The target is a single-stranded DNA-binding protein from Deltaproteobacteria bacterium HGW-Deltaproteobacteria-12: MNKVQLEGRLGRDPETKFTASATQITTVSLATSNDYKDKATGQYVKKPASWHSIVCFGDVAKALAEYRKGDIIHAEGKIQYEDWTDAEGKKRTGTKIICFSVELKTT

The starting binder is a nanobody, numbered sequentially along the chain rather than by an antibody scheme: QVQLVESGGGLVQAGGSLRLSCAASGSNVRLSYTGWYRQAPGKQRELVAAISSDGGIYYADSVKGRFTLSRDNAKNTVYLQMNSLKPEDTAVYYCNVYYRRDYWGQGTQVTVSS

Here is the predicted structure of the unmutated complex.
């Protein structure tokens, strides 16, 4: 089982490209909150957000392309790890979420 | 119900031009993803051009430099300008819109004579 559910805000407008076979690829960054409420004071404690790279294909990409920066979405997909060697010869690892569904939660 | 109305097809000589239109009518569907497909007799339907909701554009290699997509959001209409038409462009052209699901027009005939 490789399943991820995320709910958060888009950090930018989506970007769309097409493959040579005409498949739509739409990408966006998604911020999820790490803020918590301090039980003793009742105050929210702000934390840096977690940032996720969202990649959608086909019909899911068409849906994502309608969304805008600041929209709250629910995304379901899988984690995919990428490995590469940068121009300086260092090994790098990144992650992206390959979405199977997206849904707009606000405007 | 969403209905797509294609127009602008017809008969034209090789080297000529036609402008196809796809307009959405009915309840509150905005044109988002819009694709133009074509199907010649005995062939599979193929995507010739598409525009995504965020403005990304695709052209098939066979039509690049000759066909141009444009969108008029005020009229809720997408246009396909077809220039330098060739006999092999002869087909039924279909408008496809994706908004939560696929919608298809009935098709418009384009015939290019030599």
């Amino acid at each position: 089982m490789n399943k991820v559910q995320l709910e958060g805000r888009l950090g930018r407008d989506p970007e769309t490209k097409f493959t040579a076979s005409a498949t739509q690829i739409t990408t966006v960054s998604l911020a999820t909150s790490n803020d918590y409420k301090d039980k003793a004071t009742g105050q929210y404690v702000k934390k840096p957000a977690s940032w996720h790279s969202i990649v959608c294909f086909g019909d899911v990409a068409k849906a994502l392309a309608e969304y805008r920066k600041g929209d709250i979405i629910h995304a379901e997909g899988k984690i995919q790890y990428e490995d590469w060697t940068d121009a300086e010869g260092k090994k790098r690892t990144g992650t992206k979420i390959i979405c199977f569904s997206v849904e707009l939660k606000t405007t | 119900q969403v209905q797509l109305v294609e127009s602008g097809g017809g008969l034209v000589q090789a080297g000529g031009s036609l402008r196809l239109s796809c307009a959405a009518s009915g309840s509150n569907v905005r044109l988002s993803y819009t694709g133009w497909y074509r199907q010649a007799p005995g062939k599979q339907r193929e995507l010739v051009a598409a525009i995504s909701s965020d403005g990304g554009i695709y052209y098939a290699d066979s039509v690049k430099g000759r066909f141009t997509l444009s969108r008029d959001n005020a009229k809720n209409t997408v246009y396909l300008q077809m220039n330098s038409l060739k006999p092999e462009d002869t087909a039924v052209y279909y408008c496809n819109v994706y908004y939560r699901r696929d919608y298809w027009g009935q098709g418009t005939q384009v015939t290019v004579s030599s």

Every structure here, and the effect of every swap, comes from computational prediction rather than measurement.

The site has two parts. The target's strands present Thr16, Phe18 and Ala22, which meet Ser52, Asp54 and Tyr58 of the binder's CDR2 loop. Beside them, a target helix presents the charged Asp59, Lys62 and Glu66 and the small Ala65, and all three CDR loops reach it.

The first variant puts glutamate in place of Asp54 and tryptophan in place of Tyr99. Asp54 hydrogen-bonds to the backbone and side chain of target Thr16 and rests on Ala65, while Tyr99, in CDR3, lies against target Glu66. The pair is computed to be strongly unfavorable, and no reliable binding pose emerges. Both new side chains are larger, so either may crowd the site.

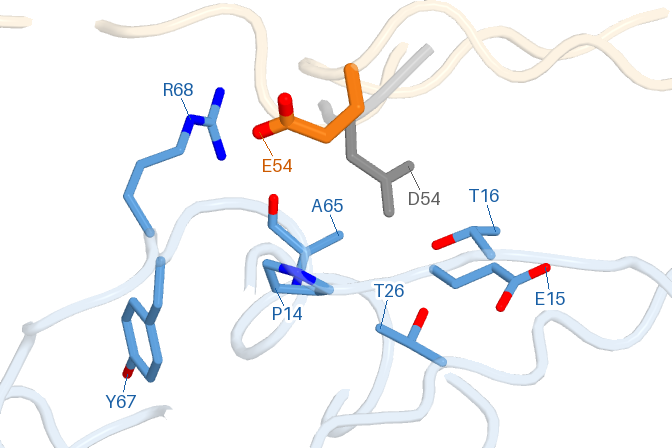
Glutamate in place of Asp54, overlaid on the earlier pose near target Thr16 and Ala65, with the old side chain gray, the new one orange and target residues blue. Throughout, dashed lines are the polar contacts of just the one model drawn; only those that persist from model to model count as bonds in the text.

Again from the starting design, proline goes in place of Ser52, which sits against target Thr16, and serine in place of Tyr99, the neighbor of target Glu66. The calculation disfavors this variant and leaves its placement uncertain. Proline may distort CDR2, or serine may be too short to reach the helix.

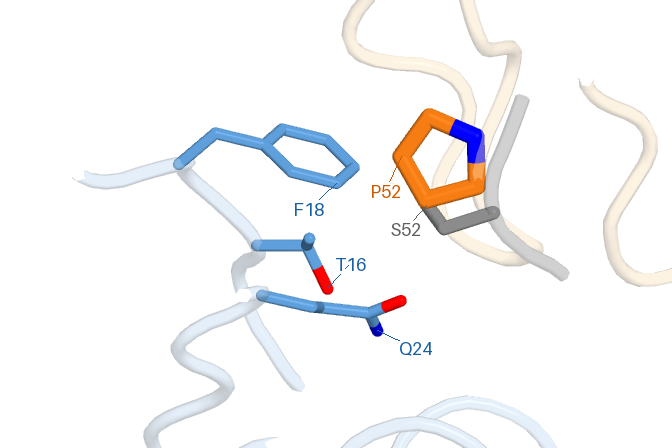
Proline in place of Ser52, beside target Thr16, Phe18 and Gln24.

Next come leucine in place of Ile57, a CDR2 residue that grazes target Phe18, and asparagine in place of Asp102, a CDR3 residue close to the negative charge of target Asp59. This variant is favored by the calculation and becomes the best design so far, carrying both swaps forward. Leu57 still only grazes Phe18, but Asn102 hydrogen-bonds to Asp59. Binder Leu47, Ala50 and Tyr98 also settle against target Ala22, Phe18 and Ala63, respectively. Trading repulsion between two acids for a hydrogen bond is a plausible reason, although neither swap is tested alone.

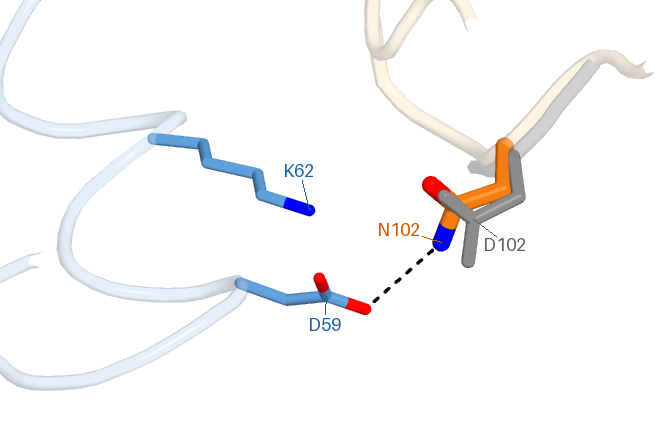
Asparagine in place of Asp102, with target Asp59 and Lys62.

In CDR1, a variant has tyrosine in place of Ser32, which hydrogen-bonds to target Glu66, and threonine in place of Tyr33, which now lies against target Phe18 and Lys62. It is computed to be unfavorable. Both new residues only skim the target. Binder Ser53 and Asn102 gain hydrogen bonds to the helix, but Ser53 and Tyr98 lose packing against it, which suggests that the added bonds cannot make up for a looser fit.

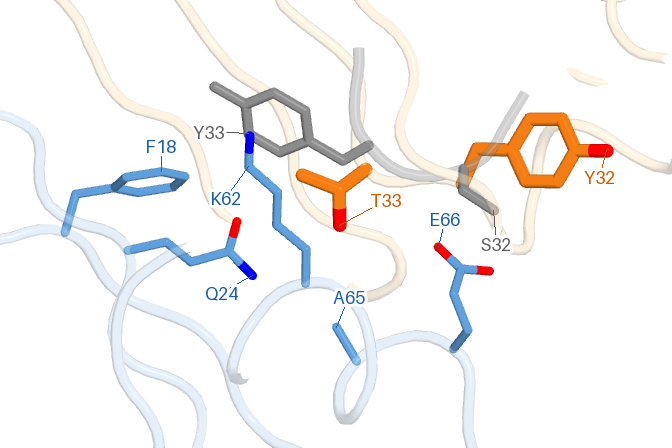
Tyrosine in place of Ser32 and threonine in place of Tyr33, facing target Phe18, Lys62 and Glu66.

A single swap puts arginine in place of Tyr58, whose ring rests on target Phe18 and Ala22. The calculation strongly disfavors it and finds no dependable pose. A flexible, charged side chain is probably a poor substitute for an aromatic ring on this nonpolar patch.

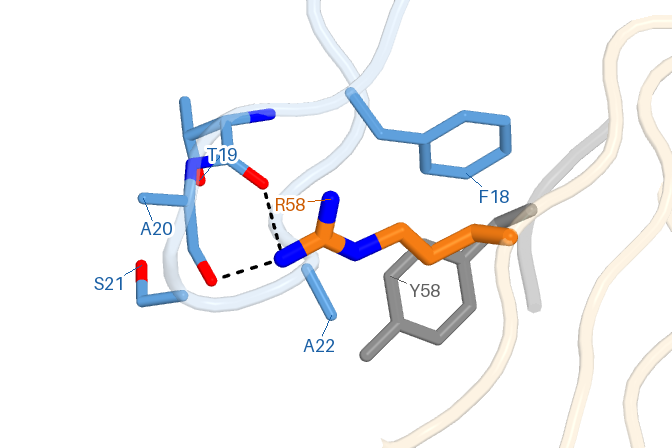
Arginine in place of Tyr58, alongside target residues Phe18 through Ala22.

Tryptophan in place of Ala50 is paired with leucine in place of Ser52. The old residues contact target Phe18 and Thr16, respectively. The result is computed to be very unfavorable, with no well-defined complex. Small side chains already reach the strand from here, so there may be no room for this much bulk.

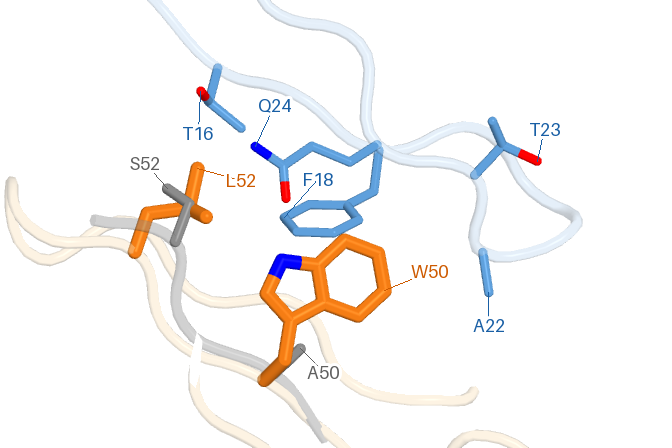
Tryptophan in place of Ala50 and leucine in place of Ser52, overlaid on the earlier pose near target Thr16, Phe18 and Gln24.

Another variant combines arginine in place of Tyr33 with serine in place of Asp54. Tyr33 spans target Phe18 and Lys62, and Asp54 hydrogen-bonds to target Thr16. The combination is heavily disfavored by the calculation, which cannot place the binder with confidence. Arginine would bring a positive charge near Lys62, a possible cause, though this variant cannot separate the swaps.

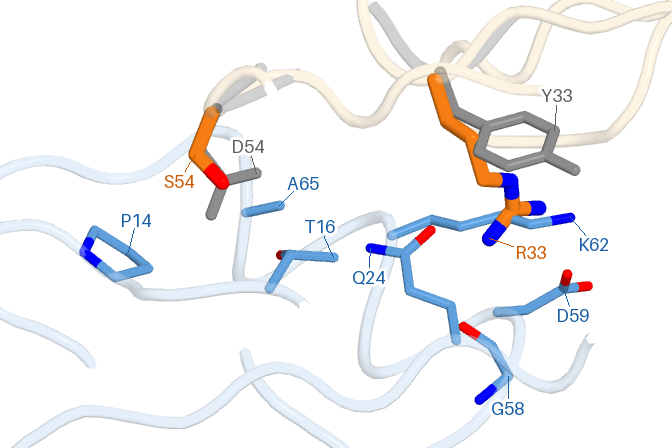
Arginine in place of Tyr33 and serine in place of Asp54, overlaid on the earlier pose near target Thr16, Asp59 and Lys62.

Serine in place of Asp54, the partner of target Thr16, now comes with lysine in place of Ser32, the partner of target Glu66. This is computed to be unfavorable. Ser54 keeps a hydrogen bond to the Thr16 side chain but not its backbone. Lys32 might be expected to pair with Glu66, yet it ends up near the positive Arg68 of the target. Although binder Ser52 and Ser53 gain hydrogen bonds, Ser53, Tyr98 and Tyr99 lose packing on the helix. Repulsion and a looser fit may both contribute.

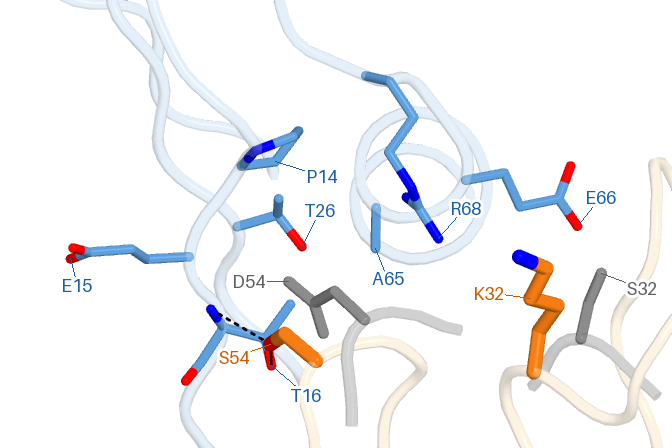
Lysine in place of Ser32 and serine in place of Asp54, with target Thr16, Glu66 and Arg68.

Proline is tried in place of Gly56, a CDR2 residue in faint contact with target Thr16 and Phe18. The calculation disfavors it by a wide margin, and the pose is unresolved. Proline's ring restricts the backbone, perhaps ruling out the shape this loop needs.

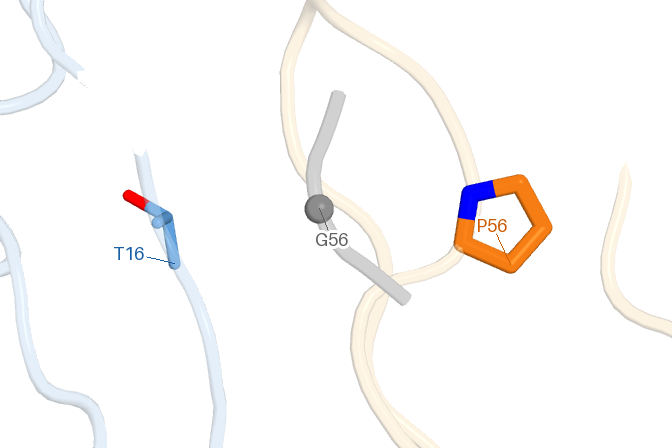
Proline in place of Gly56, overlaid on the earlier pose next to target Thr16.

The next variant has proline in place of Leu57, which brushes target Phe18, and valine in place of Tyr98, which stretches from CDR3 across target Asp59, Lys62 and Ala63. It is computed to be highly unfavorable and yields no trustworthy pose. Valine probably cannot cover the same length of helix, and proline may separately strain CDR2.

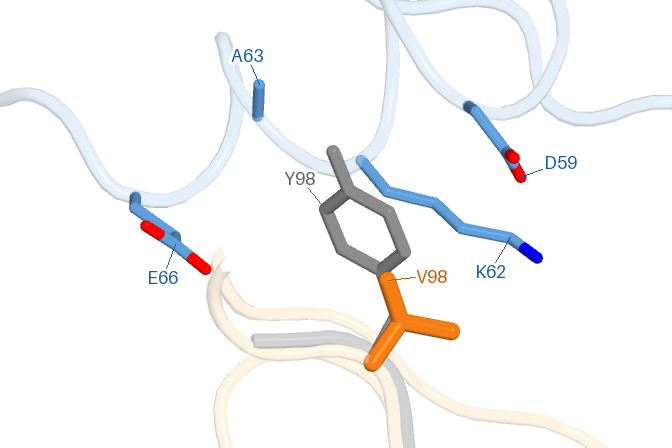
Valine in place of Tyr98, opposite target Asp59, Lys62, Ala63 and Glu66.

Tyrosine in place of Asp54 is combined with aspartate in place of Arg100. Asp54 hydrogen-bonds to target Thr16, while Arg100, in CDR3, just reaches target Glu66. The calculation strongly disfavors the pair and settles on no clear arrangement. A ring may be too large beside Thr16, and a new acid could be repelled by Glu66.

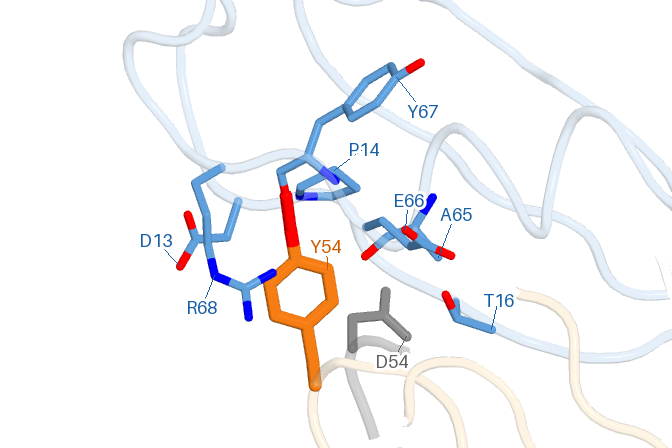
Tyrosine in place of Asp54, among target Pro14, Thr16, Ala65 and Arg68.

Valine goes in place of Tyr33, which leans on target Phe18 and Lys62, and serine in place of Gly56, which skims target Thr16 and Phe18. Together they are computed to be very unfavorable. There is no reliable pose to inspect, but losing the ring that spans strand and helix is a reasonable suspect.

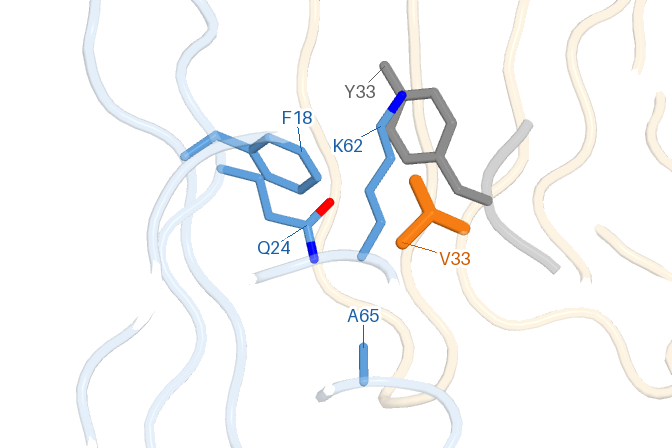
Valine in place of Tyr33, with target Phe18, Gln24, Lys62 and Ala65.

In CDR3, glutamate is put in place of Asn96, which lightly touches target Lys62. The calculation is essentially indifferent, and the swap is not kept. Glu96 forms a salt bridge with Lys62 but also sits near target Asp59. Binder Ser52 and Ser53 gain hydrogen bonds, while Ser53 and Tyr98 lose packing on the helix. Gains and losses appear to cancel, as can happen where opposite target charges lie side by side.

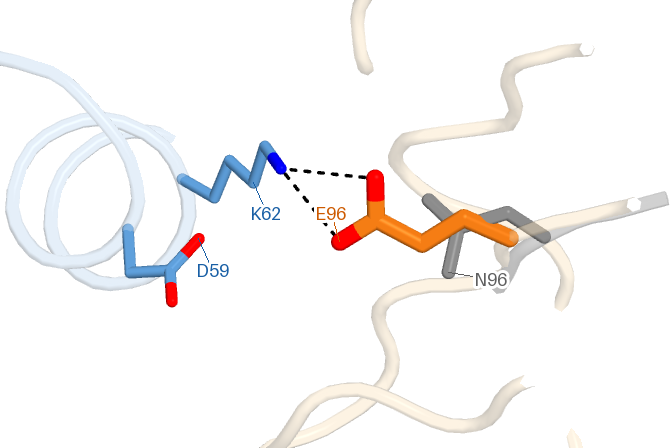
Glutamate in place of Asn96, near target Asp59 and Lys62.

Alanine in place of Gly56 adds a methyl group where the binder only brushes target Thr16 and Phe18. It is computed to be favorable, making this the best design so far. Ala56 fits against both residues, binder Ser52 gains contact with Phe18, and Ser53 hydrogen-bonds to the backbone of target Ala65. The methyl likely fills a small gap without the backbone restriction that proline imposes.

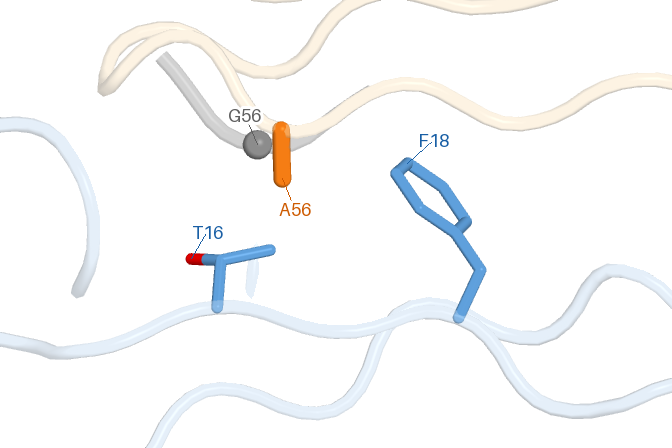
Alanine in place of Gly56, beside target Thr16 and Phe18.

With Ala56 retained, threonine goes in place of Ser52, which contacts target Thr16 and Phe18. The swap is computed to be about neutral, so serine stays. Thr52 reaches target Gln24 as well, but binder Tyr33 and Ala50 lose their packing against Phe18, and Ser53 loses its hydrogen bond. The extra methyl seems to gain one contact at its neighbors' expense.

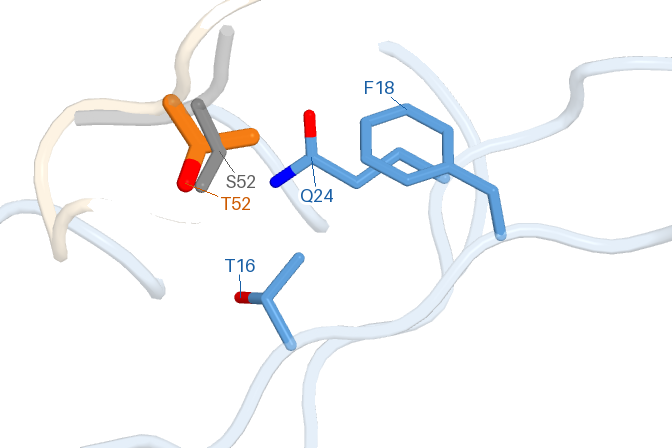
Threonine in place of Ser52, with target Thr16, Phe18 and Gln24.

Leucine in place of Tyr33 changes only the residue lying across target Phe18 and Lys62. The calculation strongly disfavors it. Leu33 keeps the contact with Lys62 but loses Phe18. Binder Tyr98 shifts from target Asp59 to Glu66, and the Arg100 backbone hydrogen-bonds to Glu66. Hydrophobicity alone seems insufficient at position 33, and a need for tyrosine's broad ring would also fit the variants carrying threonine, arginine and valine there.

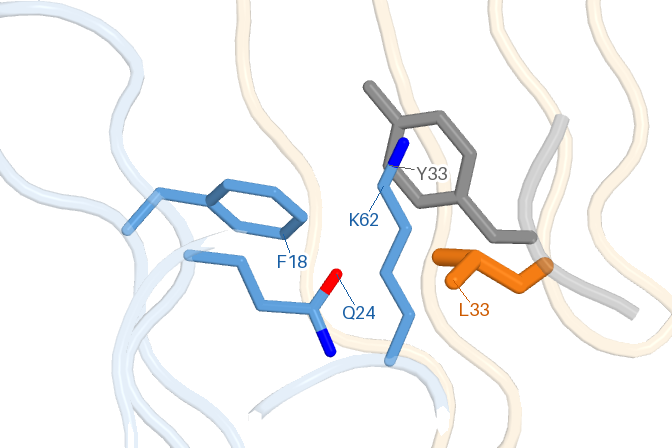
Leucine in place of Tyr33, facing target Phe18, Gln24 and Lys62.

Serine in place of Asp54 is now paired with isoleucine in place of Leu57. The old residues hydrogen-bond to target Thr16 and graze target Phe18, respectively. The calculation finds little difference, and neither swap is kept. Ile57 grazes Phe18 as leucine does. Ser54 bonds to the Thr16 side chain but not its backbone, and a new bond from binder Ser52 to Thr16 may compensate. This hints that the earlier Ser54 variants suffer mainly from their other swaps, although they also lack Ala56.

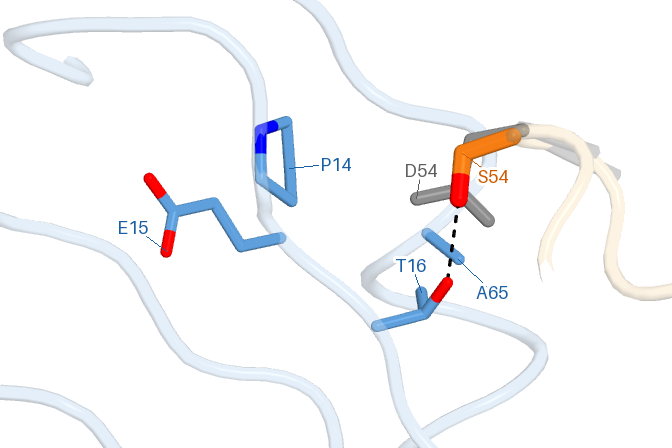
Serine in place of Asp54, near target Pro14, Glu15, Thr16 and Ala65.

Leucine in place of Val29, a CDR1 residue with no consistent target contact, comes with threonine in place of Asp54, which bonds to the backbone and side chain of target Thr16. The variant is favored by the calculation, and both swaps are kept. Leu29 makes no lasting contact either, while Thr54 both hydrogen-bonds to Thr16 and nestles against it. Binder Ser52 also bonds to Thr16, though Arg30 comes near the like-charged target Arg68. Threonine's combination of hydroxyl and methyl may suit this spot, but an indirect effect of Leu29 cannot be excluded.

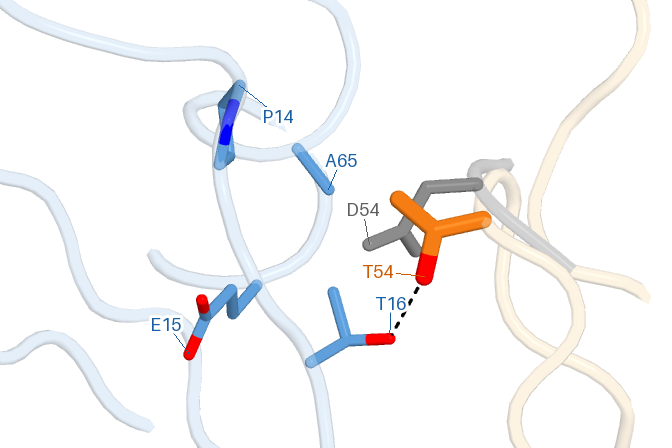
Threonine in place of Asp54, near target Pro14, Glu15, Thr16 and Ala65.

That variant is the best overall. It carries Leu29, Thr54, Ala56, Leu57 and Asn102, has a confidently predicted interface, and is computed to be far more favorable than the start: QVQLVESGGGLVQAGGSLRLSCAASGSNLRLSYTGWYRQAPGKQRELVAAISSTGALYYADSVKGRFTLSRDNAKNTVYLQMNSLKPEDTAVYYCNVYYRRNYWGQGTQVTVSS

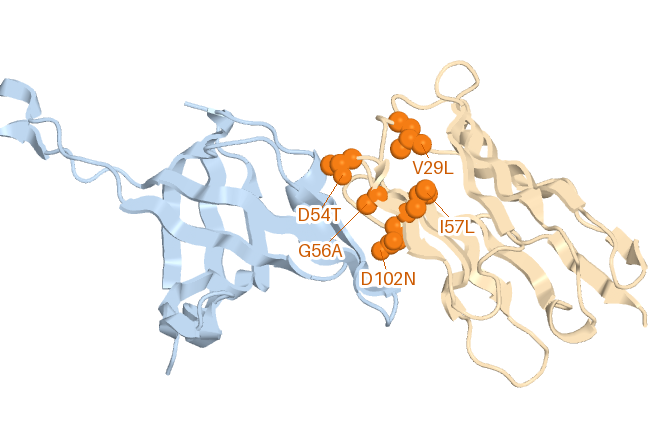
The whole final complex, with the target pale blue, the binder pale orange and the side chains that differ from the start as orange spheres.

The predictions favor a binder that covers this site with aromatic rings. Tyr33 spans target Phe18 and Lys62, and Tyr58 covers Phe18 and Ala22; single swaps support the importance of both. Tyr98 lies along the helix at Asp59, Lys62 and Ala63, although it is only replaced as part of a pair.

Against target Thr16 and Phe18, the predictions favor small, close-fitting side chains: alanine at binder positions 50 and 56, and a hydroxyl at 52 and 54. Ser53 adds a hydrogen bond to the backbone of target Ala65, and framework Leu47 rests on Ala22. Beside target Asp59, the favored design offers a neutral hydrogen-bond donor, Asn102.

The disfavored variants show what to avoid: removing those tyrosines, putting proline in CDR2, or adding large side chains at positions 50, 52 and 54, though much of this evidence comes from paired swaps. New charges also call for care. On this target Lys62 lies near Asp59 and Glu66 near Arg68, so a charge drawn to one can be repelled by its neighbor, and no variant that introduces a new charge is predicted to improve binding.